# Tuning a nanobody against Desulfovibrio hemerythrin

The target is hemerythrin from Desulfovibrio: MPMLEWNESLSINFTEIDDQHKELITMINVLYDMMISNNNSDQDVLNIISDLHTYILEHFGAEVRIMKKYDYPETPAHINEHKEFIAKVNEVENLCNNGAANTSMEILNYLSTWLVQHINDTDKRLGMFIHSQSAN

The starting binder is a 120-residue nanobody: EVQLVESGGGLVQAGGSLRLSCAASGFTVSNQIMYWYRQAPGKEREWVAAIYSGDYTYYADSVKGRFTISRDNSKNTVYLQMNSLKPEDTAVYYCNVLRKLSVLGARRYWGQGTQVTVSS

Co-folded model of the target and the binder:
């Protein structure tokens, strides 16, 4: 049973970003499966967190590009949420490097909760703004 | 210099199989997120499969159960085994890698692609 499931309530009605959110959910579920399997090392966990960090940089970059394209008024506040999350992911990587693997489930719960809240609130507002700009 | 070279494409009958290869240079495939995408004539490029660190794999619904992504670290190569091919699998297939450039950015690097044509 996955930790997070995609459902249409998570959609912001923007295909590029919805697809990226699906991949982020997949990465969190991979990390969850790794942690509950007891067949992983601290390095295995760190490698997946590094994969997540790498993808988040691309994903947040795509959101910034879209916000600039549509001249989105909430861009500064949205970017501040991104910066706070990146800082937390960096902190998580440092903890894993220092052998704090037993805190990994609490960290995973934080990352998954943050992601769902960001999608359902901050990204949804972006999606609604984009649709309000449709001239057709 | 990051380079990806796809090979193994060709013409195959429906129900047949092909194995695509993606030879990488300028980085090692073992610690990277590697992908296969495809682009059919007149359509947007679409994701097909991903392999993450630890060899965890994920597939598009349209290919799940028929395609398998894998890698051979000794050859620095990623593969896509395609079984039970259908005419709708006809496309140019691309591998790509997503790499972190700095604490603030990541970039995708694409190969030039290999043509797969499935005839009925």
């Amino acid at each position: 049973m996955p930790m997070l499931e995609w459902n249409e309530s998570l959609s912001i009605n923007f295909t590029e970003i919805d697809d990226q959110h699906k991949e982020l959910i997949t990465m969190i579920n991979v990390l969850y499966d790794m942690m509950i399997s007891n067949n992983n090392s601290d390095q295995d966990v760190l490698n997946i967190i590094s994969d997540l960090h790498t993808y988040i940089l691309e994903h947040f970059g795509a959101e910034v590009r879209i916000m600039k394209k549509y001249d989105y008024p909430e861009t500064p506040a949205h970017i501040n949420e991104h910066k706070e999350f990146i800082a937390k992911v960096n902190e998580v990587e440092n903890l894993c490097n220092n052998g704090a693997a037993n805190t990994s489930m609490e960290i995973l719960n934080y990352l998954s909760t943050w992601l769902v809240q960001h999608i359902n609130d901050t990204d949804k507002r972006l999606g609604m703004f984009i649709h309000s700009q449709s001239a057709n | 210099e990051v380079q990806l070279v796809e090979s193994g494409g060709g013409l195959v009958q429906a129900g047949g199989s092909l194995r695509l290869s993606c030879a990488a240079s300028g980085f090692t495939v073992s610690n990277q997120i590697m992908y296969w995408y495809r682009q059919a004539p007149g359509k947007e490029r679409e994701w097909v499969a991903a392999i993450y660190s630890g060899d965890y794999t994920y597939y598009a619904d349209s290919v799940k159960g028929r395609f398998t992504i894998s890698r051979d670290n000794s050859k620095n190569t990623v593969y896509l085994q395609m079984n039970s091919l259908k005419p709708e699998d006809t496309a140019v297939y691309y591998c790509n890698v997503l790499r972190k450039l700095s604490v603030l950015g990541a970039r995708r690097y694409w190969g030039q692609g290999t043509q797969v044509t499935v005839s009925s």

The site is a mostly helical face of the target, where nonpolar residues such as Met27, Val30 and Met34 lie near the acidic Glu23, Asp51 and Glu58. The nanobody meets it with all three CDR loops. Numbering runs sequentially along each chain, without an antibody numbering scheme.

All structures and outcomes here are computed, and none is confirmed by experiment. Each trial changes the best design so far, called the reference, and is compared with it.

## Trial 1: Y56H, V103L, R108E

Binder Tyr56, in CDR2, rests on target Val30 and Met34. In CDR3, Val103 grazes target His53 and Leu57, and Arg108 forms a salt bridge with target Glu58.

This variant is predicted to be a much weaker binder, so the starting design remains the reference. No reliable pose emerges. Putting an acid opposite Glu58 and shrinking the ring over a nonpolar patch could both hurt, but their effects cannot be separated.

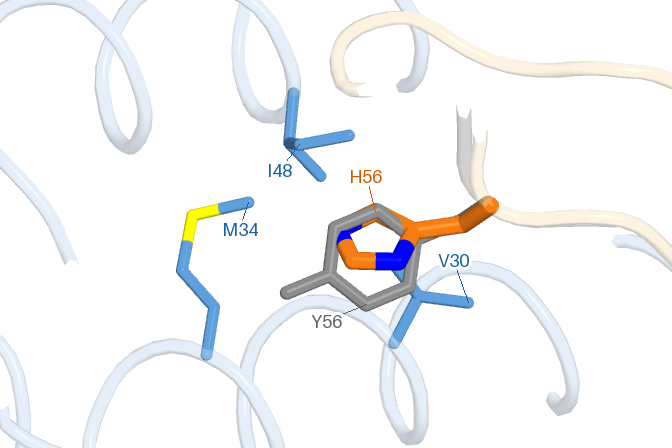
Y56H laid onto the earlier pose near target Val30, Met34 and Ile48, with the old side chain gray, the new one orange and target residues blue. Each close-up shows one of several predicted models, with close polar atoms joined by dashes; some don't hold up in repeat predictions, and the text doesn't count them.

## Trial 2: K100R, V103P

Binder Lys100, in CDR3, hydrogen-bonds to target His53 and lies against Thr54 and Leu57. Binder Val103 only brushes the surface.

Following these changes, the nanobody is expected to bind more tightly, and it becomes the reference. Arg100 keeps lysine's partners, adding a hydrogen bond to target Ser50 and a salt bridge to Glu93. The backbone of Pro103 hydrogen-bonds to target His53. Arginine's broad guanidinium group can bridge several partners and proline may steady the loop, though neither is tested alone.

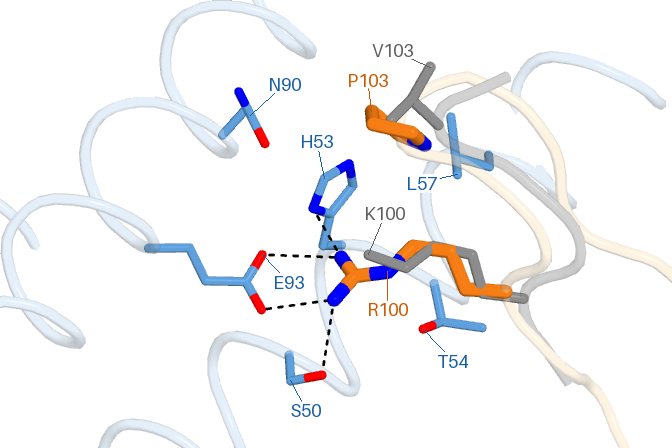
K100R and V103P with target Ser50, His53, Thr54, Leu57 and Glu93.

## Trial 3: Y58R, L104Y

Binder Tyr58, in CDR2, leans on target Thr26, while Leu104 in CDR3 skims target Leu57 and Ile86.

The pair may leave predicted potency about equal, and the reference stays. Arg58 forms a salt bridge with target Glu23 and a hydrogen bond with Thr26, and Tyr104 settles on target Ile86. However, binder Tyr35 loses its hold on Glu23, and Tyr56 leaves target Met34. The gains and losses seem to cancel.

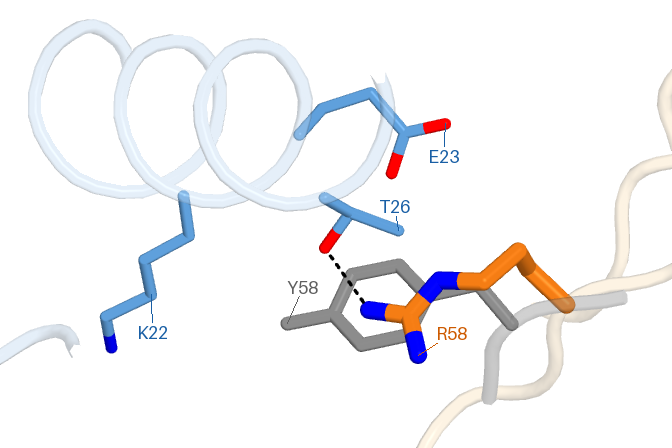
Y58R beside target Lys22, Glu23 and Thr26.

## Trial 4: L104E

Binder Leu104 again starts in only glancing contact with target Leu57 and Ile86.

Computationally, the binder carrying L104E compares favorably with the reference and replaces it. Glu104 merely grazes target Leu57, so the contacts do not explain the gain. Perhaps a charged side chain suits this peripheral position better than a poorly buried leucine.

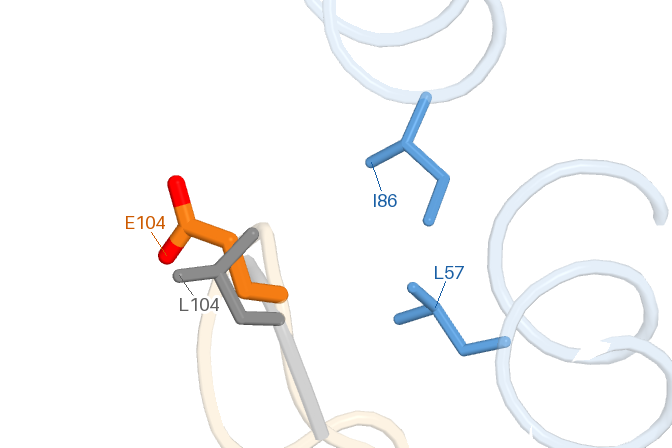
L104E near target Leu57 and Ile86.

## Trial 5: Q32H, M34S, S102G

Binder Gln32 and Met34, in CDR1, make no lasting contact with the target. Ser102, in CDR3, just brushes target Leu57.

With these changes, predicted affinity slips, and the reference is kept. None of the new residues adds a contact, but the interface shifts. Binder Tyr52 and Tyr56 pick up target Asp51 and Ile48 respectively, while binder Arg100 loses its hydrogen bond to Ser50 and Ala106 leaves Leu57. This suggests an indirect effect on the loops.

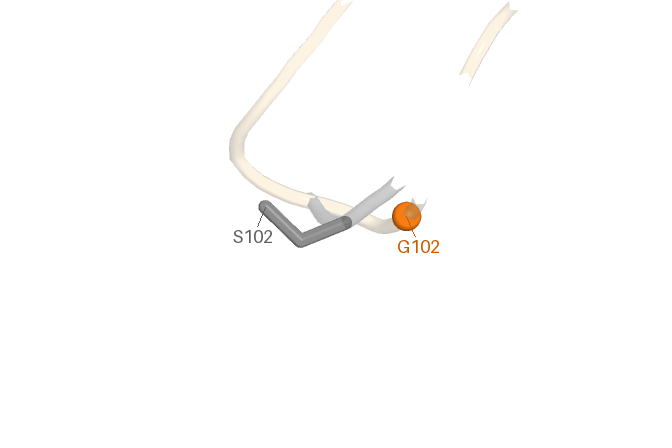
S102G, with no target residue close enough to draw.

## Trial 6: Y56H, L98K

Binder Tyr56 covers target Val30 and Met34. Leu98, in CDR3, nestles against target Thr54, Tyr55 and Glu58.

Given this pair, the model expects greatly diminished binding, and the reference stands. The variant has no dependable pose. Lysine might seem a match for Glu58, but leucine's snug fit suggests that a charge here would be partly buried, which is costly. Y56H may contribute too.

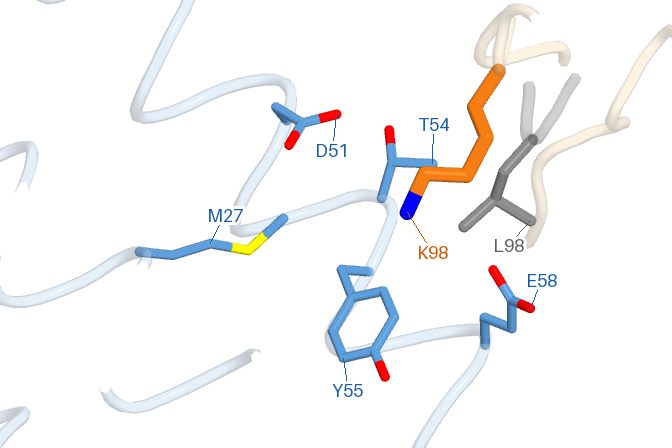
L98K among target Met27, Asp51, Thr54, Tyr55 and Glu58.

## Trial 7: S53N, Y56I, E104P

Binder Ser53, in CDR2, touches target Asn47 and hydrogen-bonds to Asp51 through both backbone and side chain. Binder Tyr56 lies on target Val30 and Met34, and Glu104 grazes target Leu57.

The result is modelled as a far weaker binder and is dropped. The model cannot place it with confidence. Asparagine may crowd the serine's spot, isoleucine lacks tyrosine's reach, and another proline could distort CDR3. Any of these might be responsible.

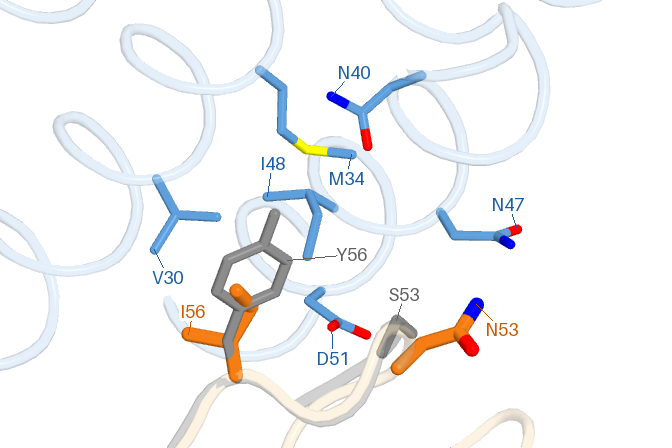
Y56I and S53N laid onto the earlier pose near target Val30, Met34, Asn47 and Asp51.

## Trial 8: Y58R, P103L

Binder Tyr58 now rests on target Glu23 and Thr26, and the backbone of Pro103 hydrogen-bonds to target His53.

Following these changes, the nanobody is expected to bind about as tightly as the reference, which is retained. Arg58 again pairs with target Glu23, while Leu103 gives up the hydrogen bond for light contacts. Hydrogen bonding to target Asp51 passes from binder Ser53 to the backbone of Ile33. Neither variant with Arg58 shows a net gain, so its salt bridge may be worth little.

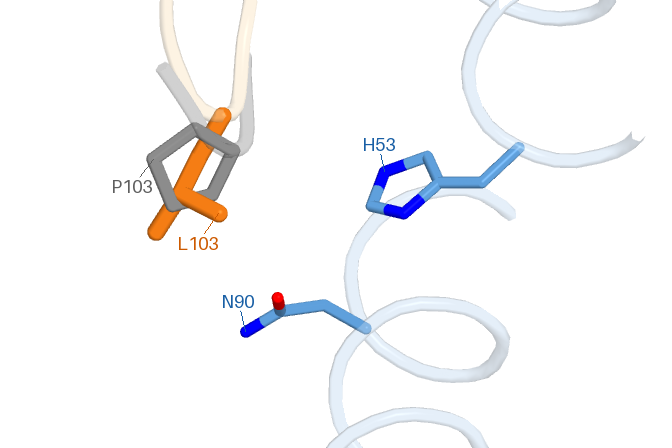
P103L near target His53 and Asn90.

## Trial 9: L98H

Binder Leu98, tucked against target Thr54, Tyr55 and Glu58, is now changed alone.

L98H may render the binder far less potent, by prediction, and the reference holds. No credible pose is found. A flat, polar ring probably cannot fill the space as branched, nonpolar leucine does. This also suggests that L98K alone could account for trial 6.

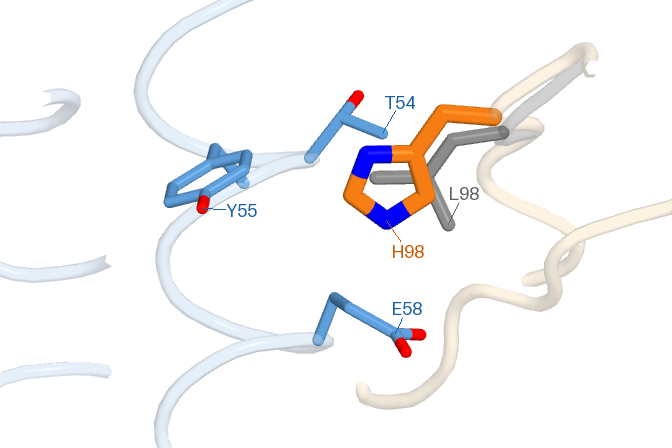
L98H against target Thr54, Tyr55 and Glu58.

## Trial 10: M34S

The binder's own Met34 has no steady contact with the target.

Computationally, the binder carrying M34S compares unfavorably with the reference and is set aside. Ser34 makes no contact either. Binder Arg108 now lies against target Glu58, but the losses of trial 5 recur: binder Ser53 stops packing against Asn47, Arg100 loses its bond to Ser50, and Ala106 leaves Leu57. This position usually points into the nanobody's core, so methionine probably supports the loops from beneath.

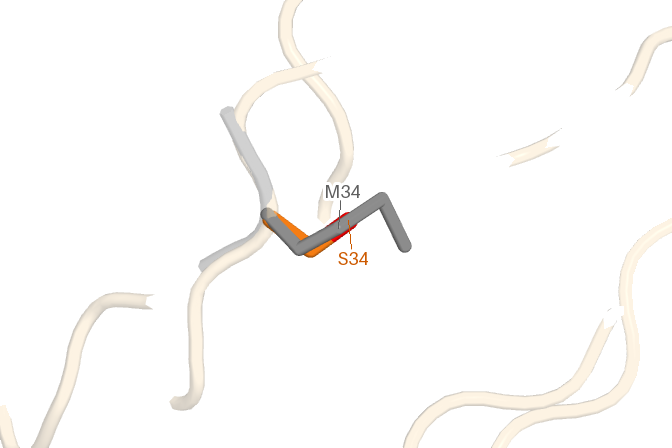
Binder M34S, with no target residue near enough to show.

## Trial 11: Y52F

Binder Tyr52, in CDR2, hydrogen-bonds to target Glu23 and sits against Glu23 and Met27. Phenylalanine removes only its hydroxyl.

Where Y52F is made, predicted affinity falls sharply, so the reference is unchanged. Phe52 still touches target Met27 and picks up Asp51, but the bond to Glu23 is gone. Binder Tyr35 loses Glu23 as well. The hydroxyl appears to anchor an arrangement in which both tyrosines hold that carboxylate.

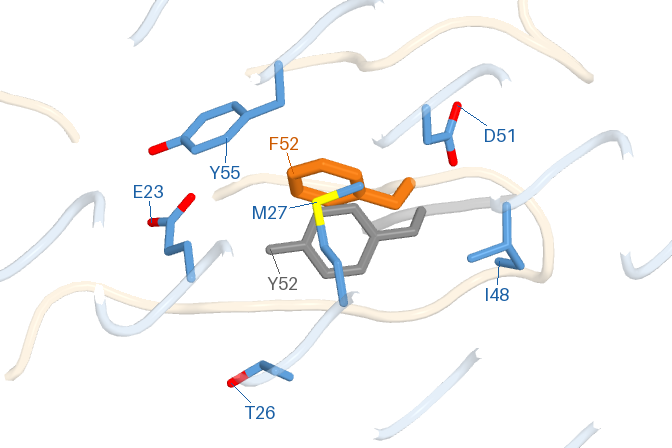
Y52F with target Glu23, Met27, Asp51 and neighboring residues.

## Trial 12: Y52R, Y56L

Binder Tyr52 engages target Glu23 and Met27, while Tyr56 spans target Val30 and Met34.

Given these changes, the model expects much poorer binding, and they are not kept. Arg52 forms a salt bridge with target Glu23 and still touches Met27, while Leu56 keeps Val30 but loses Met34. The salt bridge apparently cannot make up for losing both rings, though each change's share is unknown.

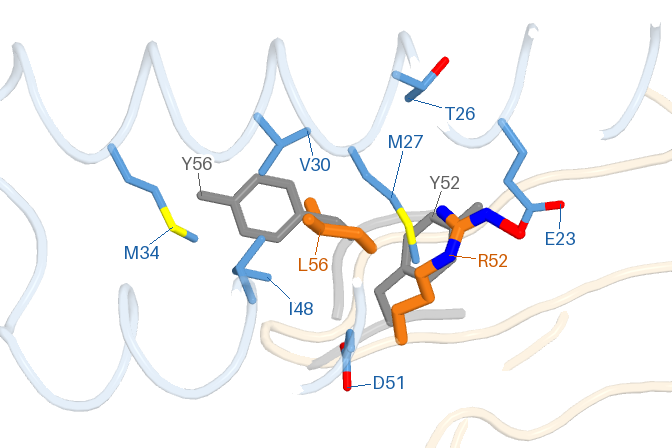
Y52R and Y56L facing target Glu23, Met27, Val30 and Met34.

## Trial 13: Y58S, S102G, R107E

Binder Tyr58 lies on target Glu23 and Thr26, and Ser102 skims target Leu57. Arg107, in CDR3, has no stable contact.

This variant is predicted to be a stronger binder and becomes the reference. Ser58 only grazes target Thr26, and Gly102 and Glu107 make no steady contact. Elsewhere, binder Gln32 and the Ile33 backbone gain hydrogen bonds to target Asp51, while Ser53 loses its backbone bond there. Target Met27 passes from binder Tyr52 to Ile33. A smaller residue at 58 may let CDR1 and CDR2 settle differently, but the credit belongs to the set.

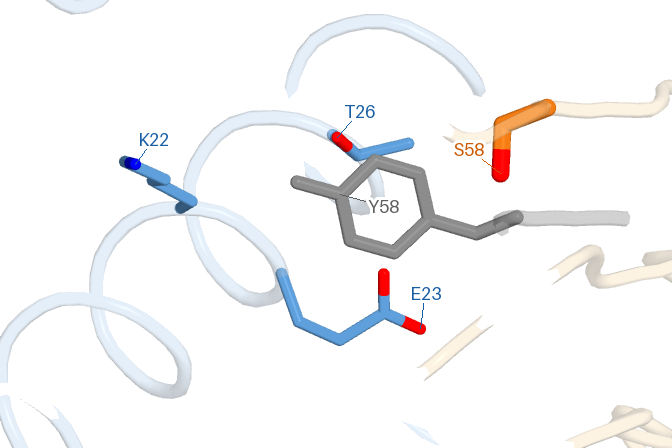
Y58S near target Lys22, Glu23 and Thr26.

## Trial 14: R100F

Binder Arg100 hydrogen-bonds to target His53, Thr54 and the Ser50 backbone, and forms a salt bridge with Glu93.

Following R100F, the nanobody is expected to bind far less tightly, and the reference stays. Phe100 only rests on target Leu57, and binder Gln32 loses its bond to Asp51. This polar part of the target seems to need hydrogen-bond donors and positive charge, and phenylalanine offers neither.

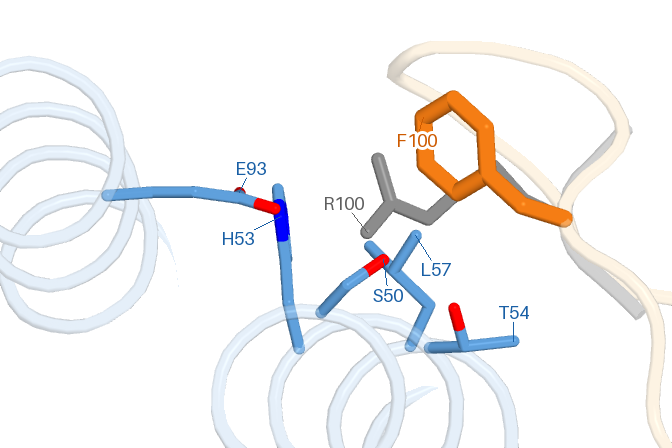
R100F among target Ser50, His53, Thr54, Leu57 and Glu93.

## Trial 15: Y52A, R99E

Binder Tyr52 still hydrogen-bonds to target Glu23 and now also lies against Thr26, Val30 and Ile48. Arg99, in CDR3, brushes target Thr54.

The pair may make the binder much less potent in the model, and it is discarded. No trustworthy pose results. Since losing just the hydroxyl is costly in trial 11, losing the ring too is a likely cause, although the charge reversal at 99 may add to it.

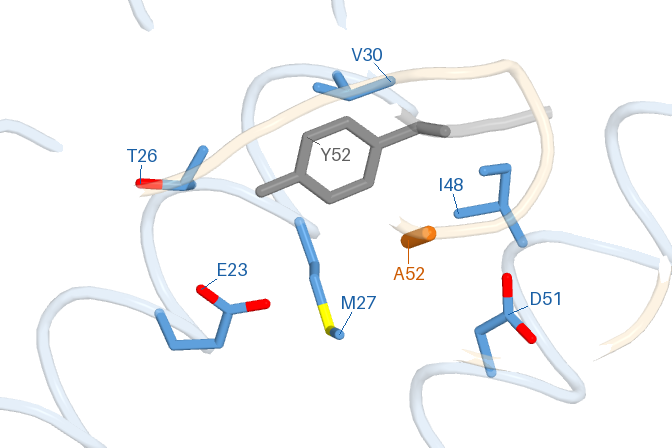
Y52A facing target Glu23, Thr26, Met27, Val30 and Ile48.

## Trial 16: Y56D, R99Y, R108I

Binder Tyr56 now covers target Val30, Asp33 and Met34 and hydrogen-bonds to Asn40. Binder Arg99 grazes target Thr54, and Arg108 pairs with target Glu58.

Computationally, this binder compares very unfavorably with the reference, which stands. Its pose is unresolved. Asp56 would put a short, charged group on a largely nonpolar patch beside target Asp33, and Ile108 cannot form a salt bridge. The individual effects remain uncertain.

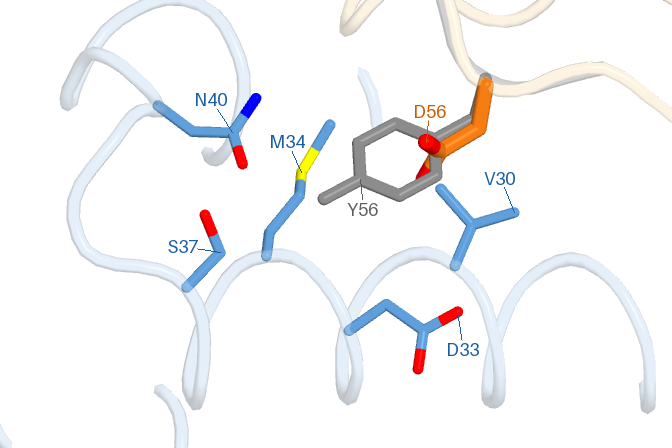
Y56D laid onto the earlier pose near target Val30, Asp33, Met34, Ser37 and Asn40.

## The best design and what the target wants

The best design comes from trial 13 and carries Y58S, K100R, S102G, V103P, L104E and R107E. It has a confidently modelled interface and is predicted to bind far better than the start.

Its sequence is: EVQLVESGGGLVQAGGSLRLSCAASGFTVSNQIMYWYRQAPGKEREWVAAIYSGDYTSYADSVKGRFTISRDNSKNTVYLQMNSLKPEDTAVYYCNVLRRLGPEGAERYWGQGTQVTVSS

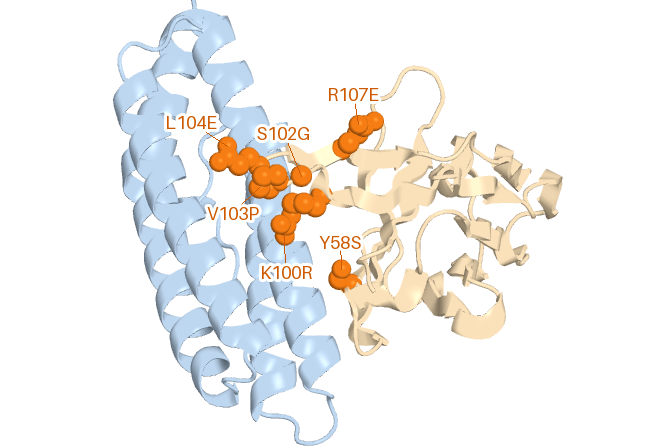
The final complex, with the target pale blue, the binder pale orange and side chains that differ from the start as orange spheres.

The predictions favor three binder residues most clearly, each supported by a single change. Tyr52 supplies a ring for packing and a hydroxyl that holds target Glu23 alongside binder Tyr35. Leu98 provides a nonpolar fit against target Thr54 and Tyr55. Arg100 offers donors and positive charge to target Ser50, His53, Thr54 and Glu93.

They also favor keeping binder Tyr56 over target Val30 and Met34, and binder Arg108 opposite target Glu58, though these are only ever changed in combination. In the final model, binder Gln32 and the Ile33 backbone hydrogen-bond to target Asp51, and binder Ser53 to target Asn47. At the margins, glutamate is preferred to leucine at binder position 104, and position 58 can be small.

The predictions argue against polar or charged residues at binder position 98, removing the hydroxyl at 52, putting a nonpolar ring at 100, and shrinking the binder's Met34 to serine. They also caution against judging a change by a new salt bridge, since none of the arginines that pair with target Glu23 yields a better design.